# Mutating an antibody Fv against E. coli acyl carrier protein

The starting design is an antibody Fv that sits across the helices and an adjoining loop of Escherichia coli acyl carrier protein.

Target: MVNREIVMDYILSCLQDLVENGVEIKPDSDLVNDLGLESIKVMVLLMMLEDRFDISIPINILLDVKTPAQLMETLLPWLENK

Starting design: VH: QVQLQESGPGLVAPSQSLSITCTVSGFPLSILAVNWVRQPPGKGLEWLGMISFDGNTGYNSALKSRLSISKDNSKSQVFLKMNSLHTDDTARYYCARQIAGKMDYWGQGTTLTVSS VL: DIVLTQSPASLSASVGETVTITCRASGNVGKNLAWYQQKQGKSPQLLVYSASNLADGVPSRFSGSGSGTQYSLKINSLQPEDFGSYYCQHLNNSSATFGGGTKLEIK

Backbone model:
């Protein structure tokens, strides 16, 4: 069983590597509008998560994701089916 | 498996330049950052700088005028250059992988001695 | 630039004791704080990231806590293999800094 808190904490930690210094990162922050993530940074974020959790994530599931909380919810089924 | 290995000249005279290479394996430099850290004998860890996935660099502000970090993604190599060496630059030099706010893998380090 | 002040600079403790090492940041680091162990002659090893998350393979007797500018590493029931130096660290996407270190000696 995958711990939701661990997944959320890791997503937020990955975003610290990608977001401009001084920008507050919250589970409900908009990835594009609040955090400034362009497509390349989103792909790097995905690769960081695939590395940590040893999974393959289809890029198309990220098209509807706007926040770290939504990303966690979208990833949980993939992590549990592993 | 993730590995980092530093390679450097060992002994260098004062006022000369240093070049150290970090060779990495088990992850692409196109997605993860690498940091340089040094440790003088009997002293603590001192961050030198980093290079991110996109080639952006950051440097320790006290050393910035003497440091340059670059990489070659295709060779899996990161390069540290330091100019105008002093005897105070004698230290063990490490490279370390950065992911998710942490340096999770480190090389074993290479010792630089600056002495005439 | 963020400055990390670690205390104590050194300490001695017996096997089985509990110790706490503190790290104070000059500004809010948002729980972006890690702890490393360095045994003599070895490379640093990650213990804790994001203030409180244990790295893989780290014994549960280690724990990290804190927020804002105040952080701690606690080691319960010290073992002989725990002696060495401990460093806190803050990093972001363009910089990093280490605390001054704490040397832990086992009596």
């Amino acid at each position: 069983m995958v711990n939701r808190e661990i997944v959320m904490d890791y997503i937020l930690s990955c975003l610290q590597d990608l977001v401009e210094n001084g920008v507050e990162i919250k589970p409900d922050s908009d990835l594009v509008n609040d955090l400034g993530l362009e497509s390349i940074k989103v792909m790097v974020l995905l690769m960081m998560l695939e590395d940590r959790f040893d999974i393959s994530i289809p890029i198309n599931i990220l098209l509807d994701v706007k926040t770290p909380a939504q990303l966690m919810e979208t990833l949980l089924p993939w992590l549990e089916n592993k | 498996q993730v590995q980092l290995q530093e390679s450097g000249p060992g002994l260098v005279a004062p006022s000369q330049s240093l070049s150290i290479t970090c060779t990495v394996s088990g992850f692409p430099l196109s997605i993860l950052a690498v940091n340089w850290v040094r440790q003088p004998p009997g002293k603590g860890l001192e961050w030198l700088g980093m290079i991110s996935f996109d080639g952006n660099t950051g440097y320790n502000s006290a050393l910035k005028s003497r440091l340059s970090i670059s990489k070659d993604n295709s060779k899996s190599q990161v390069f540290l250059k330091m100019n105008s060496l002093h005897t105070d630059d004698t230290a063990r030099y490490y490279c370390a992988r950065q992911i998710a706010g942490k340096m999770d893998y480190w090389g074993q380090g290479t010792t630089l001695t600056v002495s005439s | 630039d963020i400055v990390l002040t670690q205390s104590p600079a050194s300490l001695s403790a017996s096997v089985g004791e509990t110790v706490t090492i503190t790290c104070r940041a000059s500004g809010n680091v948002g729980k972006n704080l890690a702890w490393y162990q360095q045994k003599q002659g070895k490379s640093p090893q990650l213990l804790v990231y994001s203030a409180s998350n244990l790295a893989d393979g780290v014994p549960s007797r280690f724990s990290g806590s804190g927020s804002g500018t105040q952080y701690s590493l606690k080691i319960n029931s010290l073992q002989p293999e725990d002696f060495g130096s401990y460093y806190c660290q803050h990093l972001n996407n363009s910089s990093a800094t280490f605390g001054g270190g704490t040397k832990l000696e086992i009596k």

Numbering runs sequentially along each chain. Binder residues carry a VH or VL label, and unlabelled residues belong to the target.

VH I31, VH L32, VH F53 and VH I99 cover a hydrophobic patch formed by V44, M47 and M48. The tip of CDR-H3 rests on the helix bearing Y10, S13 and D17, with VL alongside it, while CDR-L3 hydrogen-bonds to the loop at V19 and N21. All structures and binding changes here are computed predictions, and none has been checked by experiment.

## The hydrophobic patch and the CDR3 loops

The variant combining VH I31T and VL N93P is a far poorer predicted binder than the starting design, and it cannot be placed reliably. Threonine puts a hydroxyl where isoleucine lies against M47, and proline removes the CDR-L3 amide that bonds to N21 and the V19 backbone. Either loss could be responsible.

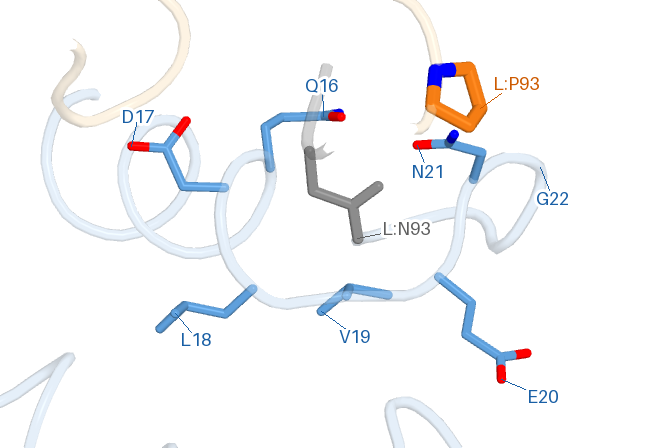
VL N93P is overlaid on the parent pose near D17, V19 and N21, with the old side chain gray, the new one orange and target residues blue. These views use one predicted model apiece and draw its polar contacts as dashes; some don't hold up in repeat predictions, and the text doesn't count them.

VH I99R with VH A100H gives a much poorer predicted binder. In the parent sequence, the isoleucine contacts M48 and the alanine tucks against Y10, S13 and C14. No dependable pose emerges, but charge and bulk probably fit badly at this snug CDR-H3 tip.

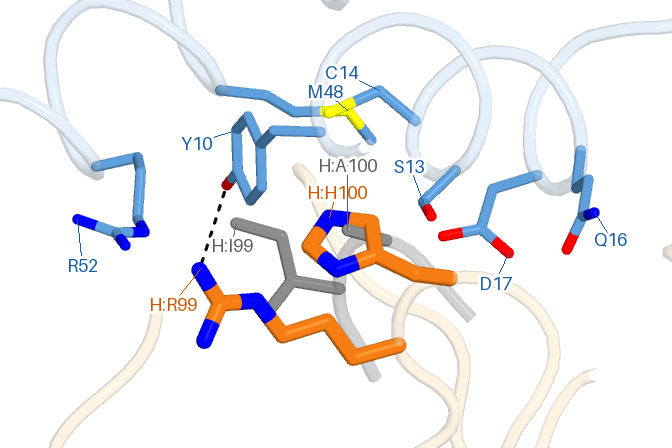
VH I99R and VH A100H are shown with Y10, S13, C14 and M48.

Pairing VH I99L with VL S50D makes a far poorer predicted binder, with an uncertain pose. Leucine shifts the branch point of the side chain meeting M48, while aspartate puts a charge where a CDR-L2 serine hydrogen-bonds to S13. Their effects cannot be separated.

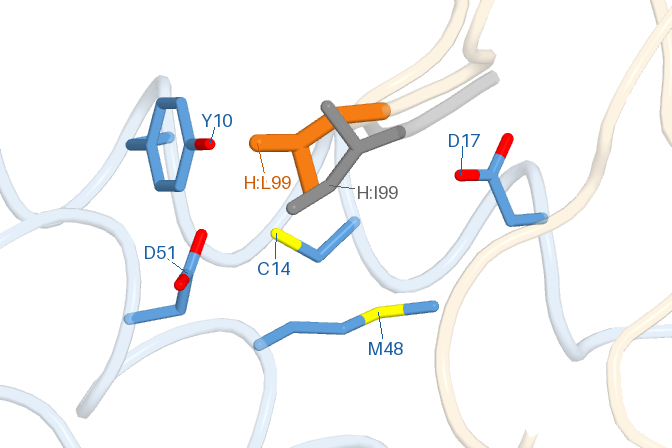
VH I99L is shown among Y10, C14 and M48.

## Polar contacts and the surface around Y10

With VH R97A and VL S50A, the Fv is about as good a predicted binder as before, and the parent sequence stays. The alanines give up the salt bridge to D51 and the hydrogen bond to S13, and some contact with Y10 goes too. Those interactions may be dispensable, or new ones may compensate, including VH F27 against D51 and VH F53 against K41.

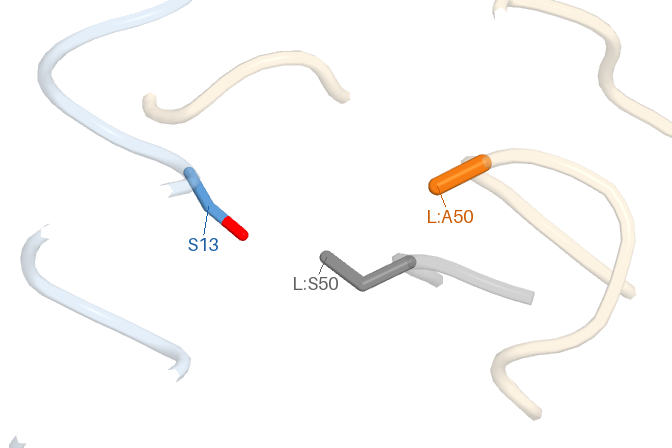
VL S50A is shown beside S13.

VH K102W plus VL N93S is a much poorer predicted binder and has no trustworthy pose. A bulky ring replaces the CDR-H3 lysine that bonds to Y10, and serine may be too short to reproduce the asparagine's bonds to V19 and N21.

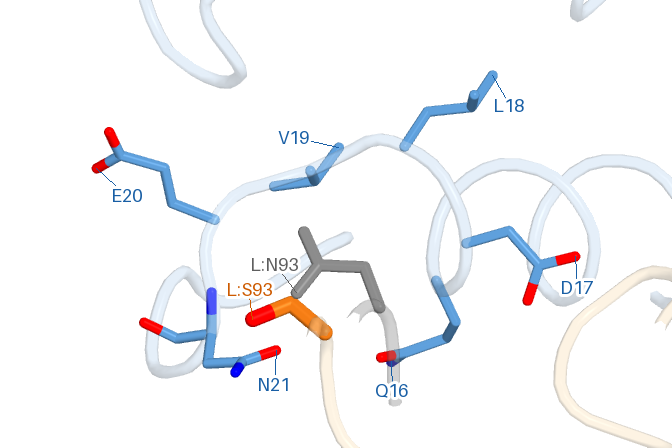
VL N93S is overlaid on the parent pose near D17, V19 and N21.

The framework mutation VL Y49N, on its own, yields a poorer predicted binder. The tyrosine lies against Y10, which a small amide would cover less well. Although the new pose is uncertain, this suggests that aromatic surface is useful here.

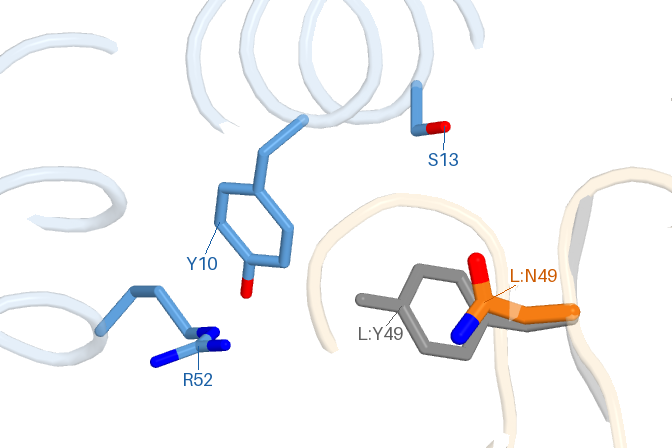
VL Y49N is overlaid on the parent pose beside Y10, S13 and R52.

## The CDR1 loops and the helix bearing D51

VH L32F together with VL N32Q is a better predicted binder, and both enter the parent sequence. Phenylalanine lies against D51, whereas leucine contacts M48, and glutamine only grazes Q16, where asparagine sits closely. VL N93 gains a backbone hydrogen bond to N21, but the polar links from VH R97, VH Q98 and VH K102 disappear. These contacts do not readily explain the gain.

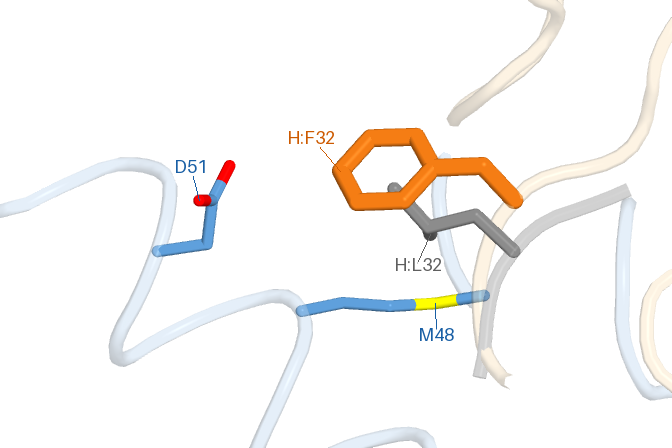
VH L32F is shown with M48 and D51.

On this new parent sequence, VH I31W and VH F32Y produce a far poorer predicted binder with no settled pose. VH I31 nestles among V44, M47 and M48, where tryptophan may not fit. The added tyrosine hydroxyl near D51 could also contribute.

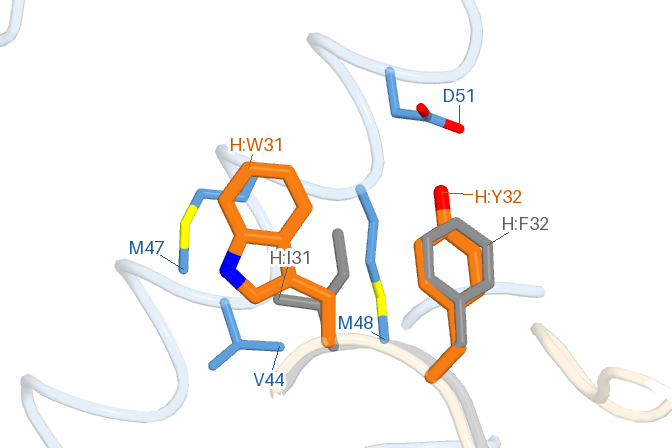
VH I31W and VH F32Y are overlaid on the parent pose by V44, M47, M48 and D51.

VH F32N with VL N53A is a comparable predicted binder and is not carried forward. The ring's contact with D51 vanishes, as does the CDR-L2 asparagine's light touch on D9 and S13. Neither seems essential, which cautions against crediting phenylalanine alone for the earlier gain.

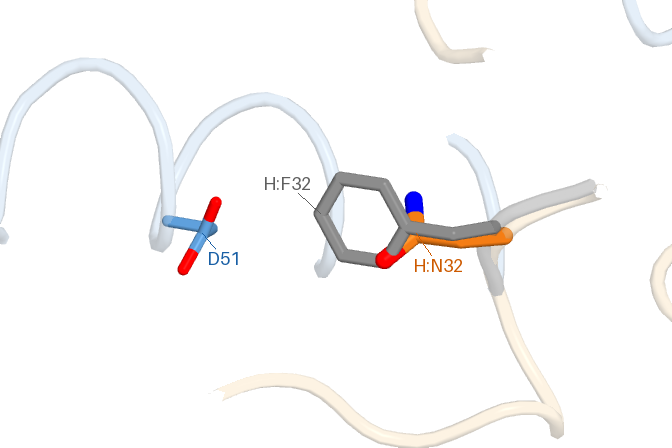
VH F32N is shown next to D51.

## Around M48 and the V19 to N21 loop

VH I99F alone makes a far poorer predicted binder. Isoleucine rests on M48, and its replacement leaves no reliable pose. Since both side chains are hydrophobic, shape probably matters at this position.

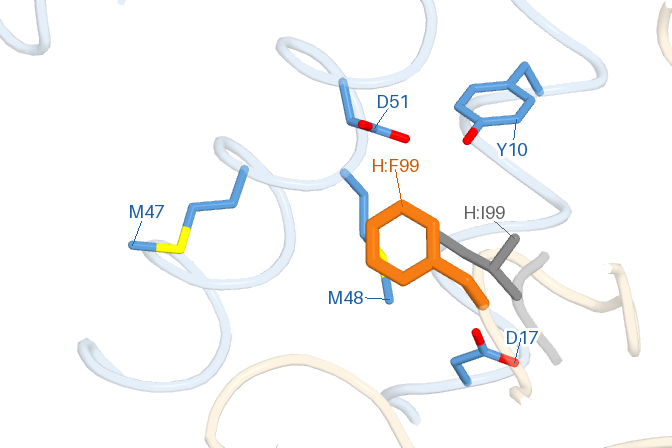
VH I99F is shown among Y10, M47, M48 and D51.

Combining VL S50H and VL N93D gives a poorer predicted binder. Histidine trades the serine's hydrogen bond to S13 for glancing contacts along that helix. Aspartate settles against L18 and V19 and makes a backbone bond to Q16, but the asparagine's bonds to V19 and N21 are gone, and VL S94 also releases N21. The new contacts apparently do not make up for the lost ones.

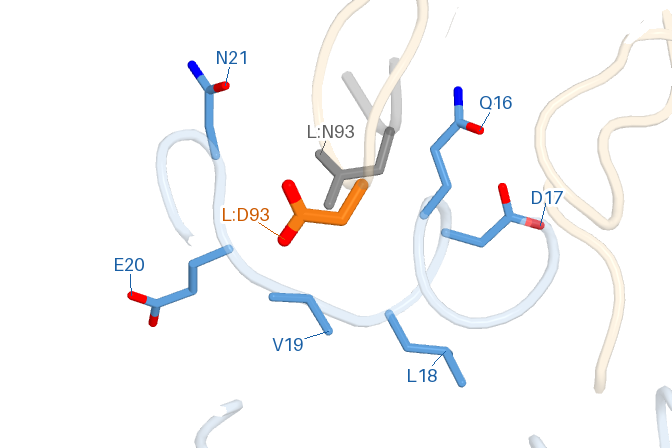
VL N93D is shown with Q16, L18, V19 and N21.

The variant carrying VH I31L and VH I99L is a much poorer predicted binder, without a credible pose. Both isoleucines sit on the patch around M48. Leucine has the same size and similar hydrophobicity, so branching at the beta carbon may matter at one or both sites.

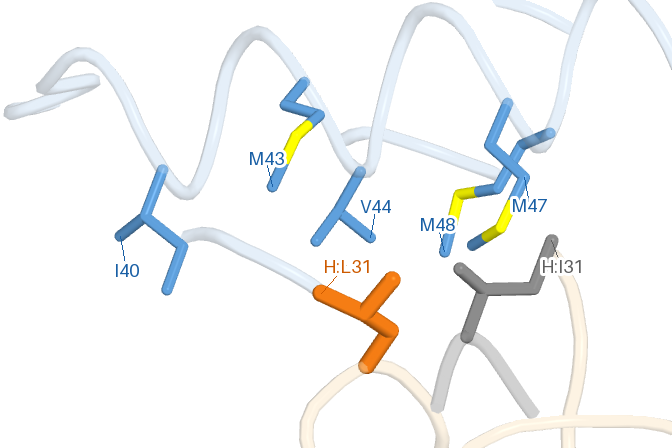
VH I31L is shown facing V44, M47 and M48.

VH I99Y alongside VL S94K is a poorer predicted binder. Tyrosine keeps the M48 contact and hydrogen-bonds to Y10 and the M48 backbone, so a ring can be accommodated. However, VH I31 leaves V44 and VH F32 leaves D51. In CDR-L3, lysine merely brushes E20 in place of the serine's bond to N21, and VL N93 loses its bond to V19. These losses plausibly outweigh the gains.

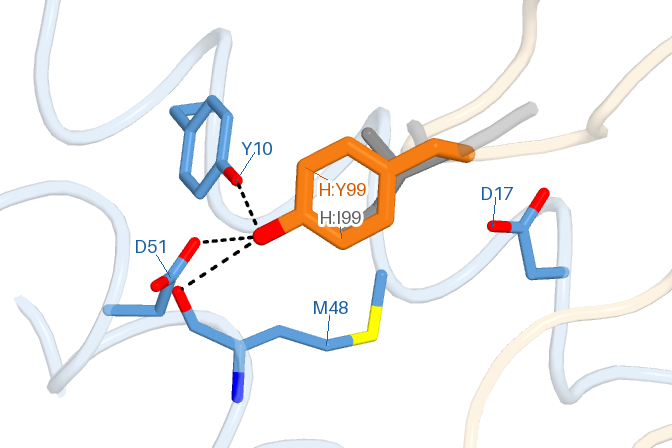
VH I99Y is shown with Y10, D17 and M48.

Introducing VH F32Y and VL S94P results in a far poorer predicted binder whose placement is unresolved. Tyrosine adds a hydroxyl to the ring touching D51. Proline removes the hydroxyl that bonds to N21 and may distort CDR-L3. Neither mutation can be singled out.

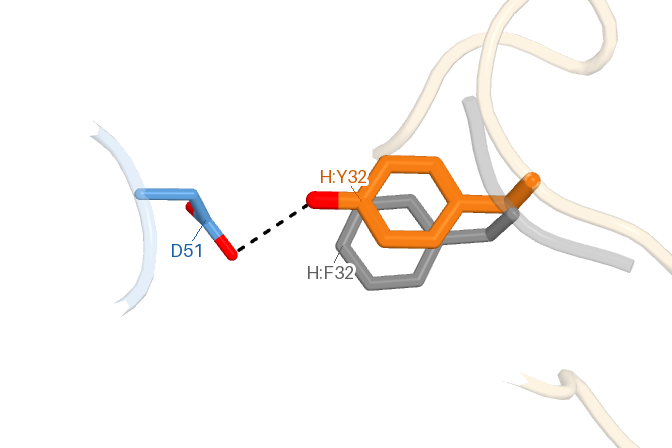
VH F32Y is shown beside D51.

## VL against the N-terminal helix

VL Y49W by itself is a better predicted binder and joins the parent sequence. By this stage the tyrosine only skims Y10 and S13, whereas tryptophan lies across I6, D9 and Y10. The larger ring probably fills space along the helix. VL Q32 also gains a hydrogen bond to S13 and VH Q98 regains its bond to D17, although VL N93 loses its bonds to N21.

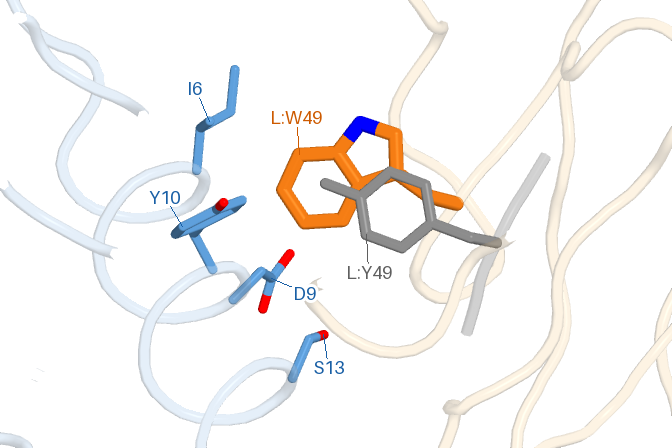
VL Y49W is shown with I6, D9, Y10 and S13.

Adding VH I99V and VL N53R gives a better predicted binder, and both are kept. Valine preserves beta branching and the M48 contact. Arginine replaces the asparagine's hydrogen bond to D9 with a salt bridge and extends along E5 and I6. Salt bridges also form from VH R97 to D51 and from VL D56 to R52. Charge complementarity is a likely contributor, though neither mutation is tested alone.

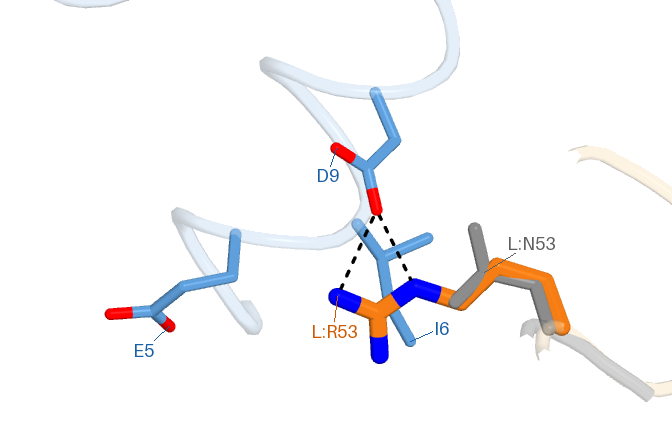
VL N53R is shown with E5, I6 and D9.

## The whole interface

The best design carries VH L32F, VH I99V, VL N32Q, VL Y49W and VL N53R. It is a far better predicted binder than the start, and its interface is modelled with confidence.

Final design: VH: QVQLQESGPGLVAPSQSLSITCTVSGFPLSIFAVNWVRQPPGKGLEWLGMISFDGNTGYNSALKSRLSISKDNSKSQVFLKMNSLHTDDTARYYCARQVAGKMDYWGQGTTLTVSS VL: DIVLTQSPASLSASVGETVTITCRASGNVGKQLAWYQQKQGKSPQLLVWSASRLADGVPSRFSGSGSGTQYSLKINSLQPEDFGSYYCQHLNNSSATFGGGTKLEIK

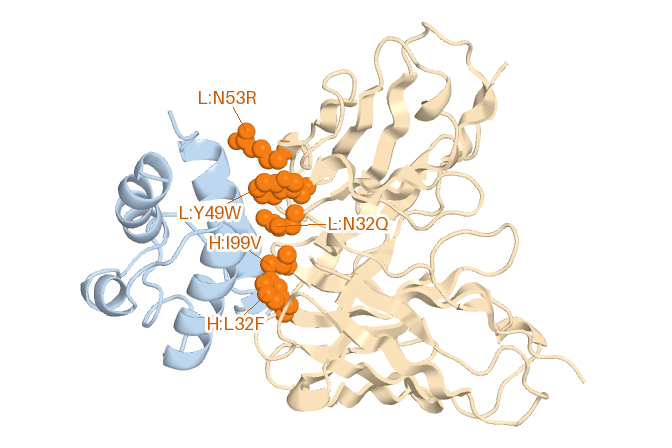
The final complex is shown with the target pale blue, the binder pale orange and the mutated side chains as orange spheres.

On the V44, M47 and M48 patch, the predictions favor compact, beta-branched side chains: isoleucine at VH 31 and valine or isoleucine at VH 99, with VH F53 nearby. Variants with leucine or aromatic residues at VH 31 or VH 99 all fare worse, though most carry another mutation. The best design also keeps VH A100 and VH G101 small, with their backbones bonded to D17.

Along the N-terminal helix, the predictions favor a broad aromatic ring at VL 49 and probably a positive charge at VL 53, near the acidic E5 and D9. At the target's loop, they favor keeping the neutral hydrogen-bonding residues VL N92, VL N93 and VL S94.

VH 32 and the VH R97 salt bridge look more negotiable. The changes to avoid, on these predictions, are proline or charge at VL 93 and VL 94, extra bulk at the CDR-H3 tip, and loss of the ring at VL 49.